Nanobody variants against a bacterial DUF2442 domain-containing protein

Target, a DUF2442 domain-containing protein: MDVLHVSVLPDFILRLDYANGEQRQFDMKPLLQMSPWNRIAAPERFEKAYIDYGTVVWPGNIDIAPETLYADSIPLPRPSGQRVSA

Starting nanobody, numbered sequentially along its chain: EVQLVESGGGLVQPGGSLTLSCAASGFTISTYLMAWYRQAPGKKRELVAGVMRAGMIGYMDSVKGRFTISRDNAKNSVYLQMNSLRAEDTAVYYCAAINLITVEFDYWGQGTLVTVSS

Co-folded model of the target and the binder:
């Protein structure tokens, strides 16, 4: 599942907007103790997240697998289209 | 009943190798971040390595290149291959199941002792 847009929220949380219209949040804190994500554990580095090749990437060729972003994120209860579908 | 059971710990000489195993029962590991933690005497428990649902792997810098984590969802098990062991790796090693969706540690094992000594 391709990520279209990422927003950096406080406390190392990513808000993810997916191509299918879903919005999800992913908590990066469990990964920040591990290499290579420990290299982006400072807020000024973490905030530089961007989208490339359908997933979240940071400078230094640090990325996170798109399957992991989707499988281990929390769906937001009210994405833009949620009220019109079950 | 739900359990994570570690095995494979023991006494090993510096430079030696050990393989730790973690077998889960009463739940399936397929939806969890599975991780190894360790606790040396007098120190707090620290993360060693983790493997995500889709197989993405992370290590602490101190073990990267020496340790390899893997998971086998079909056997409901997680492994830690430890090579080039050092005295500083002496600790009780714990397996943990972390629910990244709720951001909670749902399960911990009892631990297996690894001692690296000549």
């Amino acid at each position: 599942m391709d990520v279209l847009h990422v927003s950096v929220l406080p406390d190392f949380i990513l808000r993810l907007d997916y191509a299918n219209g879903e919005q999800r949040q992913f908590d990066m804190k469990p990964l920040l103790q591990m290499s290579p994500w420990n290299r982006i554990a400072a807020p000024e580095r973490f905030e530089k997240a961007y989208i490339d090749y359908g997933t979240v990437v940071w400078p230094g060729n640090i990325d996170i697998a798109p399957e992991t972003l989707y499988a281990d994120s929390i769906p937001l209860p009210r994405p833009s289209g949620q009220r019109v579908s079950a | 009943e739900v359990q994570l059971v570690e095995s494979g710990g023991g006494l090993v000489q510096p430079g030696g190798s050990l393989t730790l195993s973690c077998a889960a029962s009463g739940f399936t590991i397929s939806t969890y971040l599975m991780a190894w933690y360790r606790q040396a005497p007098g120190k707090k428990r620290e993360l060693v390595a983790g493997v995500m649902r889709a197989g993405m792997i992370g290590y602490m810098d101190s073990v990267k290149g020496r340790f390899t984590i893997s998971r086998d969802n079909a056997k409901n098990s997680v492994y830690l291959q430890m090579n080039s062991l050092r005295a500083e790796d002496t600790a009780v090693y714990y397996c943990a199941a972390i629910n990244l969706i709720t951001v909670e540690f749902d399960y911990w094992g009892q631990g297996t002792l690894v001692t690296v000594s000549s």

All structures and binding outcomes here come from computational prediction, and none has been measured in an experiment.

1. The mutation I101G, in the binder's CDR3, is predicted to leave binding about the same. Glycine removes a whole hydrophobic side chain, but neither this candidate nor the starting design can be placed reliably on the target, so no contacts explain the result. The starting design remains the best so far.

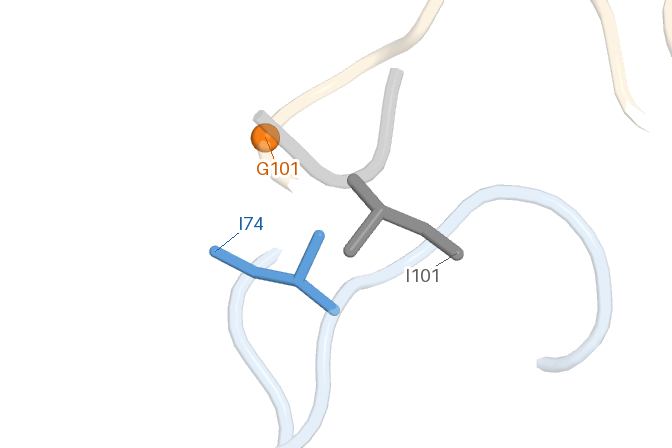
Binder mutation I101G, with the old side chain in gray, the new residue in orange and target I74 in blue. These views use one predicted model apiece and draw its polar contacts as dashes; some don't hold up in repeat predictions, and the text doesn't count them.

2. V103K, also in CDR3, is computed to be roughly neutral. A long, positively charged side chain replaces a small hydrophobic one, and the binder's position on the target stays uncertain. Valine is kept.

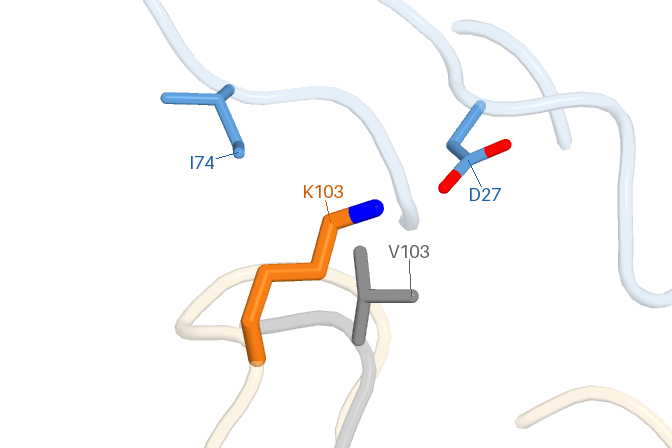
Binder mutation V103K, with target D27 and I74.

3. In CDR2, M56I is predicted to impair binding. Isoleucine is hydrophobic like methionine, but shorter and branched near the backbone. Shape may therefore matter here, although neither version has dependable contacts to compare. Methionine stays.

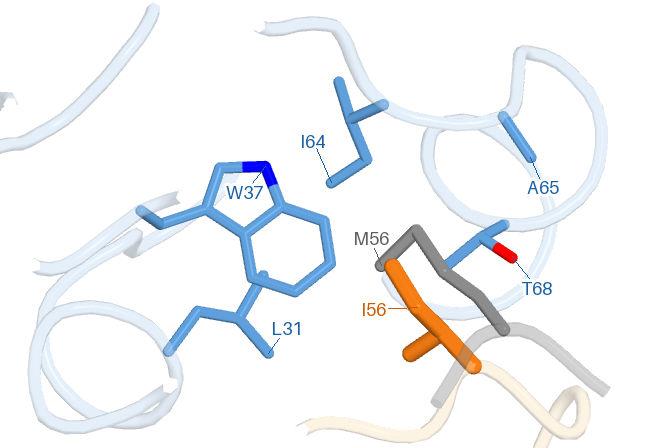
Binder mutation M56I, with target L31, W37, I64, A65 and T68.

4. The CDR3 mutation L100K is computed to be unfavorable and is dropped. One possible reading is that this position prefers a nonpolar side chain to a charged one, but the modelled complexes are too uncertain to show why.

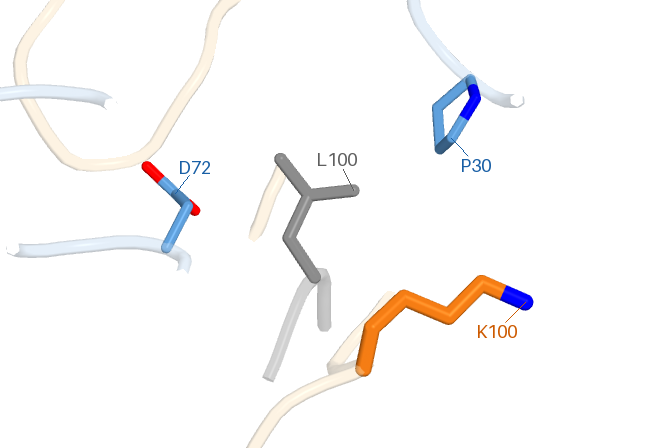
Binder mutation L100K, with target P30 and D72.

5. G50Y, in CDR2, is predicted to impair binding. A tyrosine ring needs much more room than glycine, so crowding is plausible, though there is no trustworthy arrangement of the two proteins in which to check it. Glycine is retained.

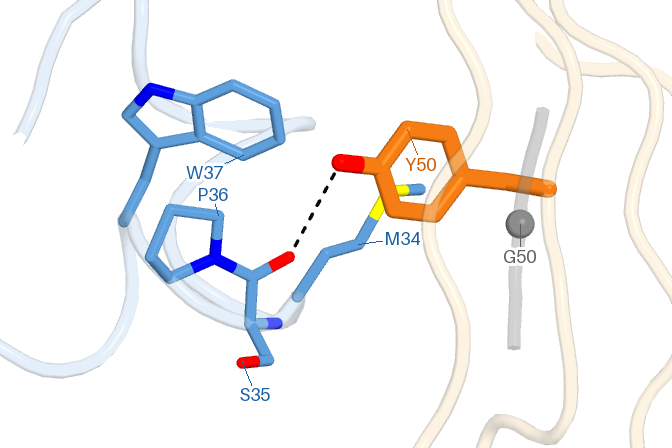
Binder mutation G50Y, with target M34, S35, P36 and W37.

6. At another CDR2 glycine, G58Y is computed to be unfavorable. The mutation adds bulk and restricts the backbone, and the binder still has no well-defined place on the target. It is not carried forward.

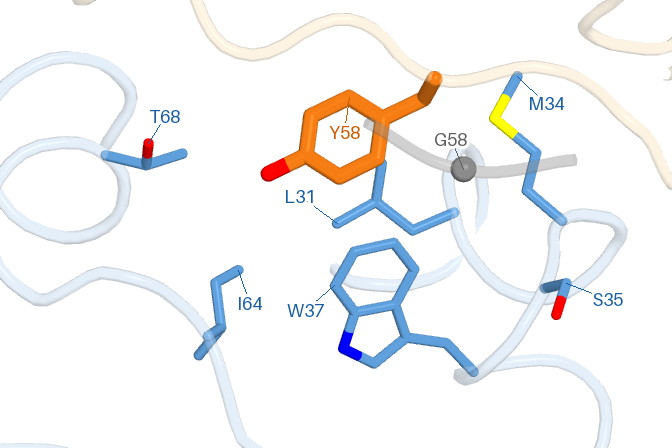
Binder mutation G58Y, with target residues including M34, S35 and W37.

7. The candidate carrying G58F is predicted to impair binding, again with no reliable contacts. Phenylalanine lacks the hydroxyl of tyrosine, which suggests that the trouble lies in the ring or in the loss of glycine. The starting design is still the best so far.

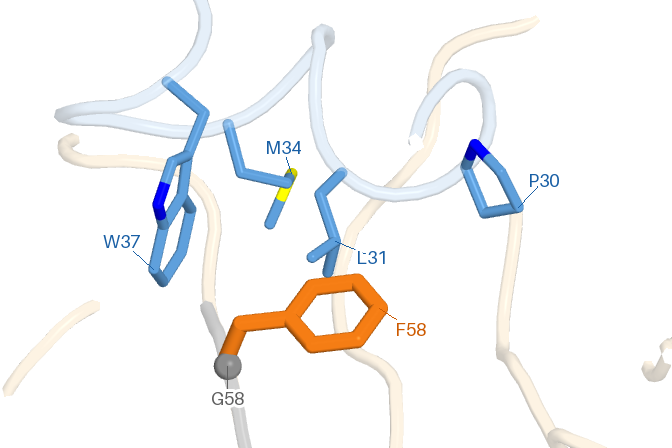
Binder mutation G58F, with target P30, L31, M34 and W37.

8. L33M, in CDR1, is predicted to improve binding greatly. The binder now takes a well-defined position, with its M33 in light contact with target P30 and M34. A flexible, unbranched chain may fit against these nonpolar residues more easily than leucine does, although such light contact hardly explains the size of the gain. This candidate becomes the best design so far.

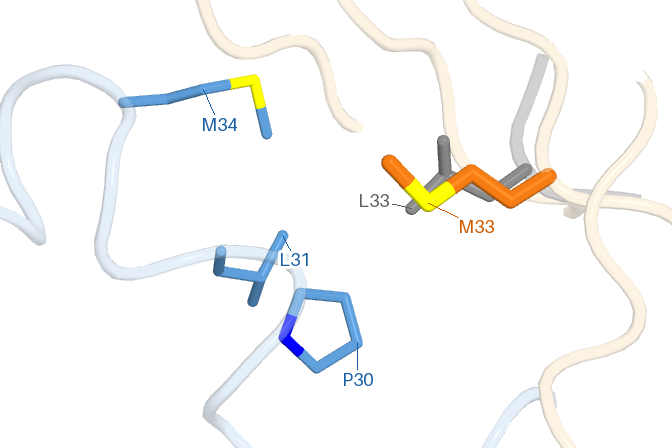
Binder mutation L33M, with target P30, L31 and M34.

9. Added to the L33M design, G58I is computed to be strongly unfavorable. Binder G58 just grazes target M34, S35 and W37, and with isoleucine the placement of the whole binder becomes uncertain. Together with the aromatic candidates, this suggests that glycine lets CDR2 approach the target more closely than a large side chain allows. Glycine stays.

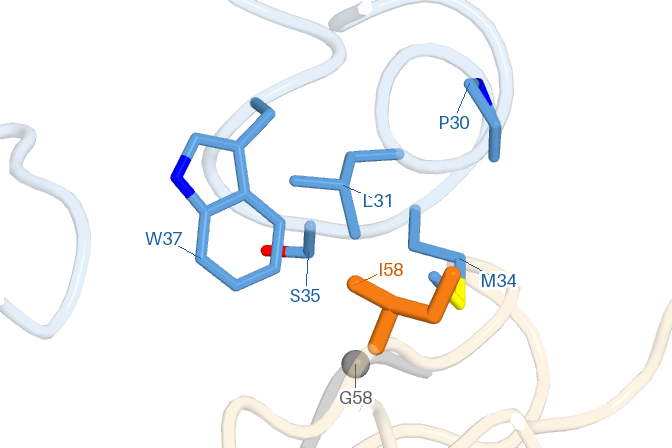
Binder mutation G58I, with target P30, L31, M34, S35 and W37.

10. M56L is predicted to impair binding. Binder M56 lies in a largely hydrophobic patch formed by target L31, W37, I64, A65 and T68. Leucine loses the contact with A65 and keeps the rest. Since isoleucine is also unfavorable, the patch seems to suit the longer reach and flexibility of methionine, which is kept.

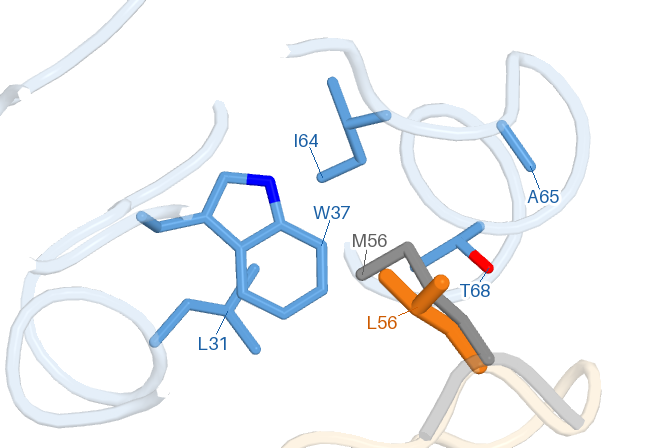
Binder mutation M56L, with target L31, W37, I64, A65 and T68.

11. The CDR2 mutation R53Y is computed to be highly unfavorable. Binder R53 hydrogen-bonds to the backbone of target A71 and rests against target D72, whose negative charge should suit arginine. With tyrosine, the complex is no longer predicted with confidence. A rigid, neutral ring probably cannot stand in for a long, charged hydrogen-bond donor, and arginine remains.

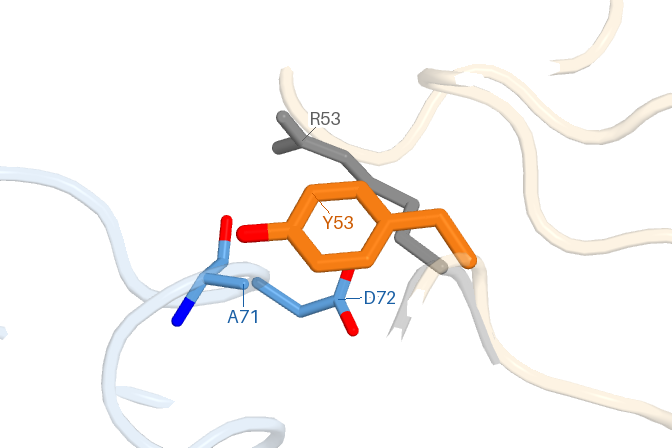
Binder mutation R53Y, with target A71 and D72.

12. I57T, in CDR2, is predicted to improve binding. Both side chains only brush target W37, but new contacts appear elsewhere: binder L47 with target Q33, binder A54 with target T68, and binder V103 with target P30. The effect may be indirect, with the smaller, more polar threonine letting the binder settle differently. The best design so far now carries L33M and I57T.

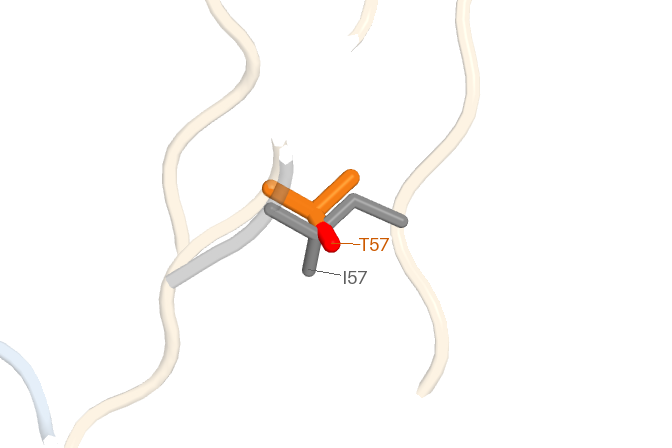
Binder mutation I57T, with no target residue close enough to be drawn.

13. In CDR3, L100M is computed to be strongly favorable. Leucine lies against target D72, while methionine keeps that contact and also reaches target P30. The contacts of binder L47 with target Q33 and binder A54 with target T68 disappear, so they seem dispensable. Given the earlier result with lysine, the likely advantage is length combined with a nonpolar tip that suits the proline ring. L100M joins the best design so far.

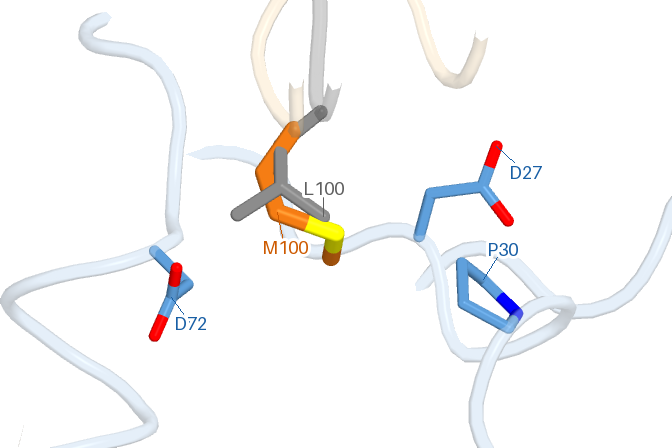
Binder mutation L100M, with target D27, P30 and D72.

14. G58R is predicted to impair binding severely. Glycine sits lightly against target M34, S35 and W37, whereas the arginine candidate cannot be positioned reliably. A flexible, charged side chain apparently fits here no more comfortably than the rings or isoleucine, and the mutation is dropped.

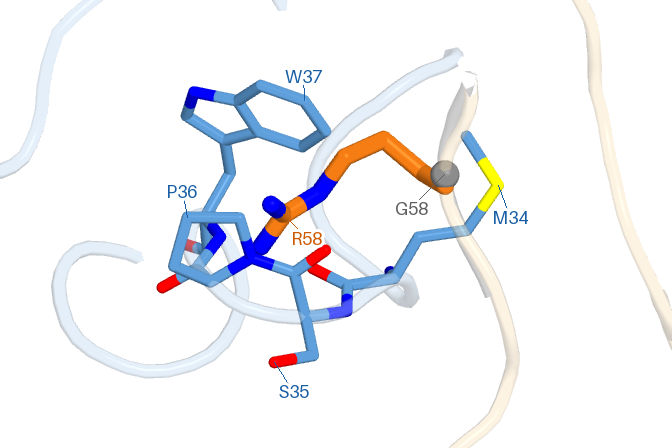
Binder mutation G58R, with target M34, S35, P36 and W37.

15. At the same position, G58L is computed to be very unfavorable. Leucine presses against target M34, but the light contacts with target S35 and W37 are gone. Binder M56 also loses target L31 and A65, and binder M60 loses target Q33. The added bulk seems to push neighboring residues off the surface, so a closer local contact costs packing elsewhere. Glycine is kept.

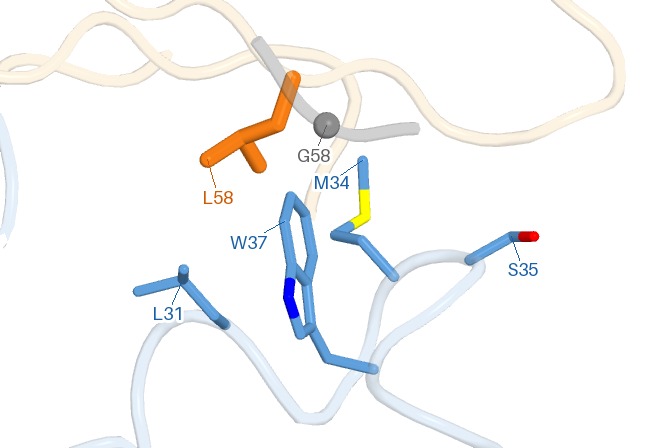
Binder mutation G58L, with target L31, M34, S35 and W37.

16. R53W is predicted to impair binding greatly. Tryptophan lies against target D72 and hydrogen-bonds to it, the backbone of binder A54 gains a hydrogen bond to the same residue, and binder L47 regains target Q33. However, the bond to the backbone of target A71 is lost, and binder M52, A54 and M56 part from target T68, E67 and A65, respectively. The ring probably displaces CDR2 at a cost the new bonds do not repay. Arginine stays.

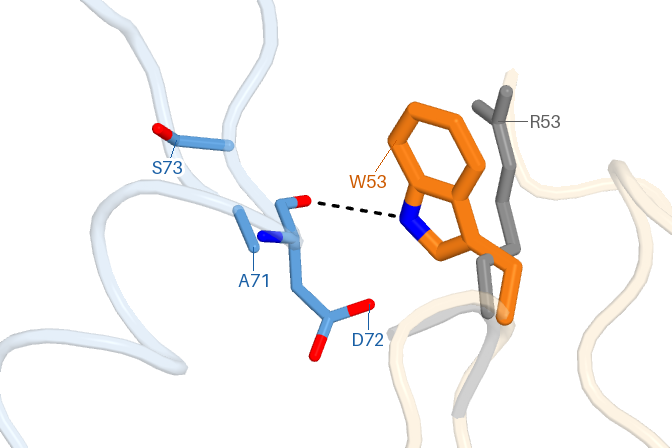
Binder mutation R53W, with target A71, D72 and S73.

17. I101L is computed to make little difference to binding. Isoleucine rests against target I74, while leucine only skims it. Glycine is also neutral in the starting design, so this contact appears to contribute little. Isoleucine is retained.

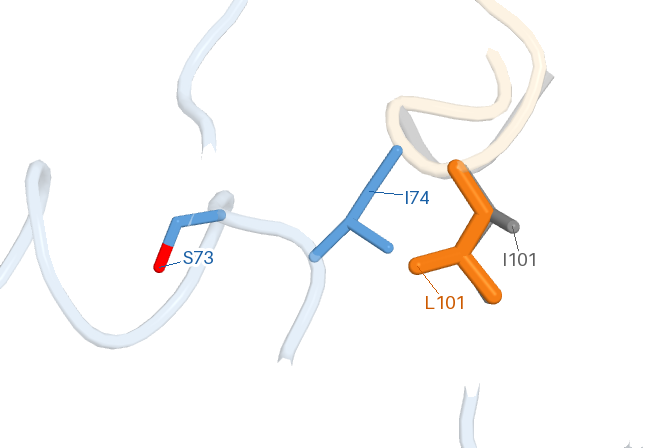
Binder mutation I101L, with target S73 and I74.

The best design overall is candidate 13, which combines L33M, I57T and L100M. Its interface is modelled with confidence, and it is predicted to bind far better than the starting design.

Its sequence: EVQLVESGGGLVQPGGSLTLSCAASGFTISTYMMAWYRQAPGKKRELVAGVMRAGMTGYMDSVKGRFTISRDNAKNSVYLQMNSLRAEDTAVYYCAAINMITVEFDYWGQGTLVTVSS

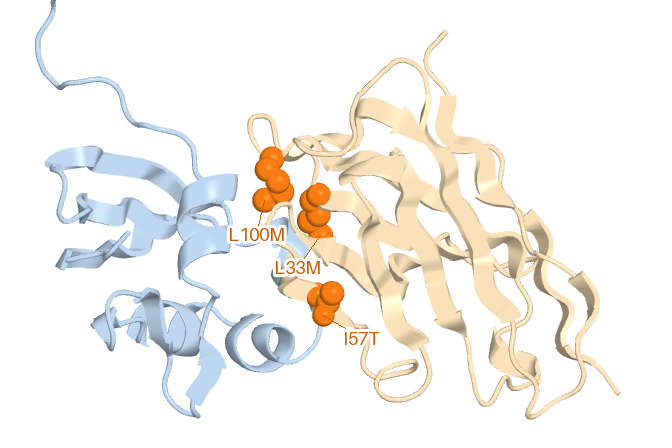
The whole final complex, with the target in pale blue, the binder in pale orange and the side chains from L33M, I57T and L100M as orange spheres.

Against this target, the predictions favor long, flexible, nonpolar side chains at binder positions 33, 56 and 100, where methionine outperforms leucine in each case. Binder M33 and M100 both meet target P30, while binder M56 covers target L31, W37, I64, A65 and T68. They also favor arginine at binder position 53, reaching the backbone of target A71 beside acidic D72, and glycine at position 58, where space appears tight. Threonine is preferred to isoleucine at position 57, probably for an indirect reason.

Other residues complete the modelled interface, though no mutation tests their importance. Binder M52 lies against target L31, T68 and D72, binder A54 touches target E67, and framework residues L47 and M60 meet target M34. Binder K64 and the backbone of binder Y59 hydrogen-bond to target S35, and binder D61 to target N38. Binder positions 101 and 103 look more tolerant, although 103 is varied only in the uncertain starting complex.

The predictions argue against bulky replacements for binder G58 and, on thinner evidence, G50. They also disfavor aromatic rings at position 53, branched side chains at 56 and lysine at 100. Above all, they favor keeping CDR2 seated on the target's hydrophobic patch over adding contacts that disturb it.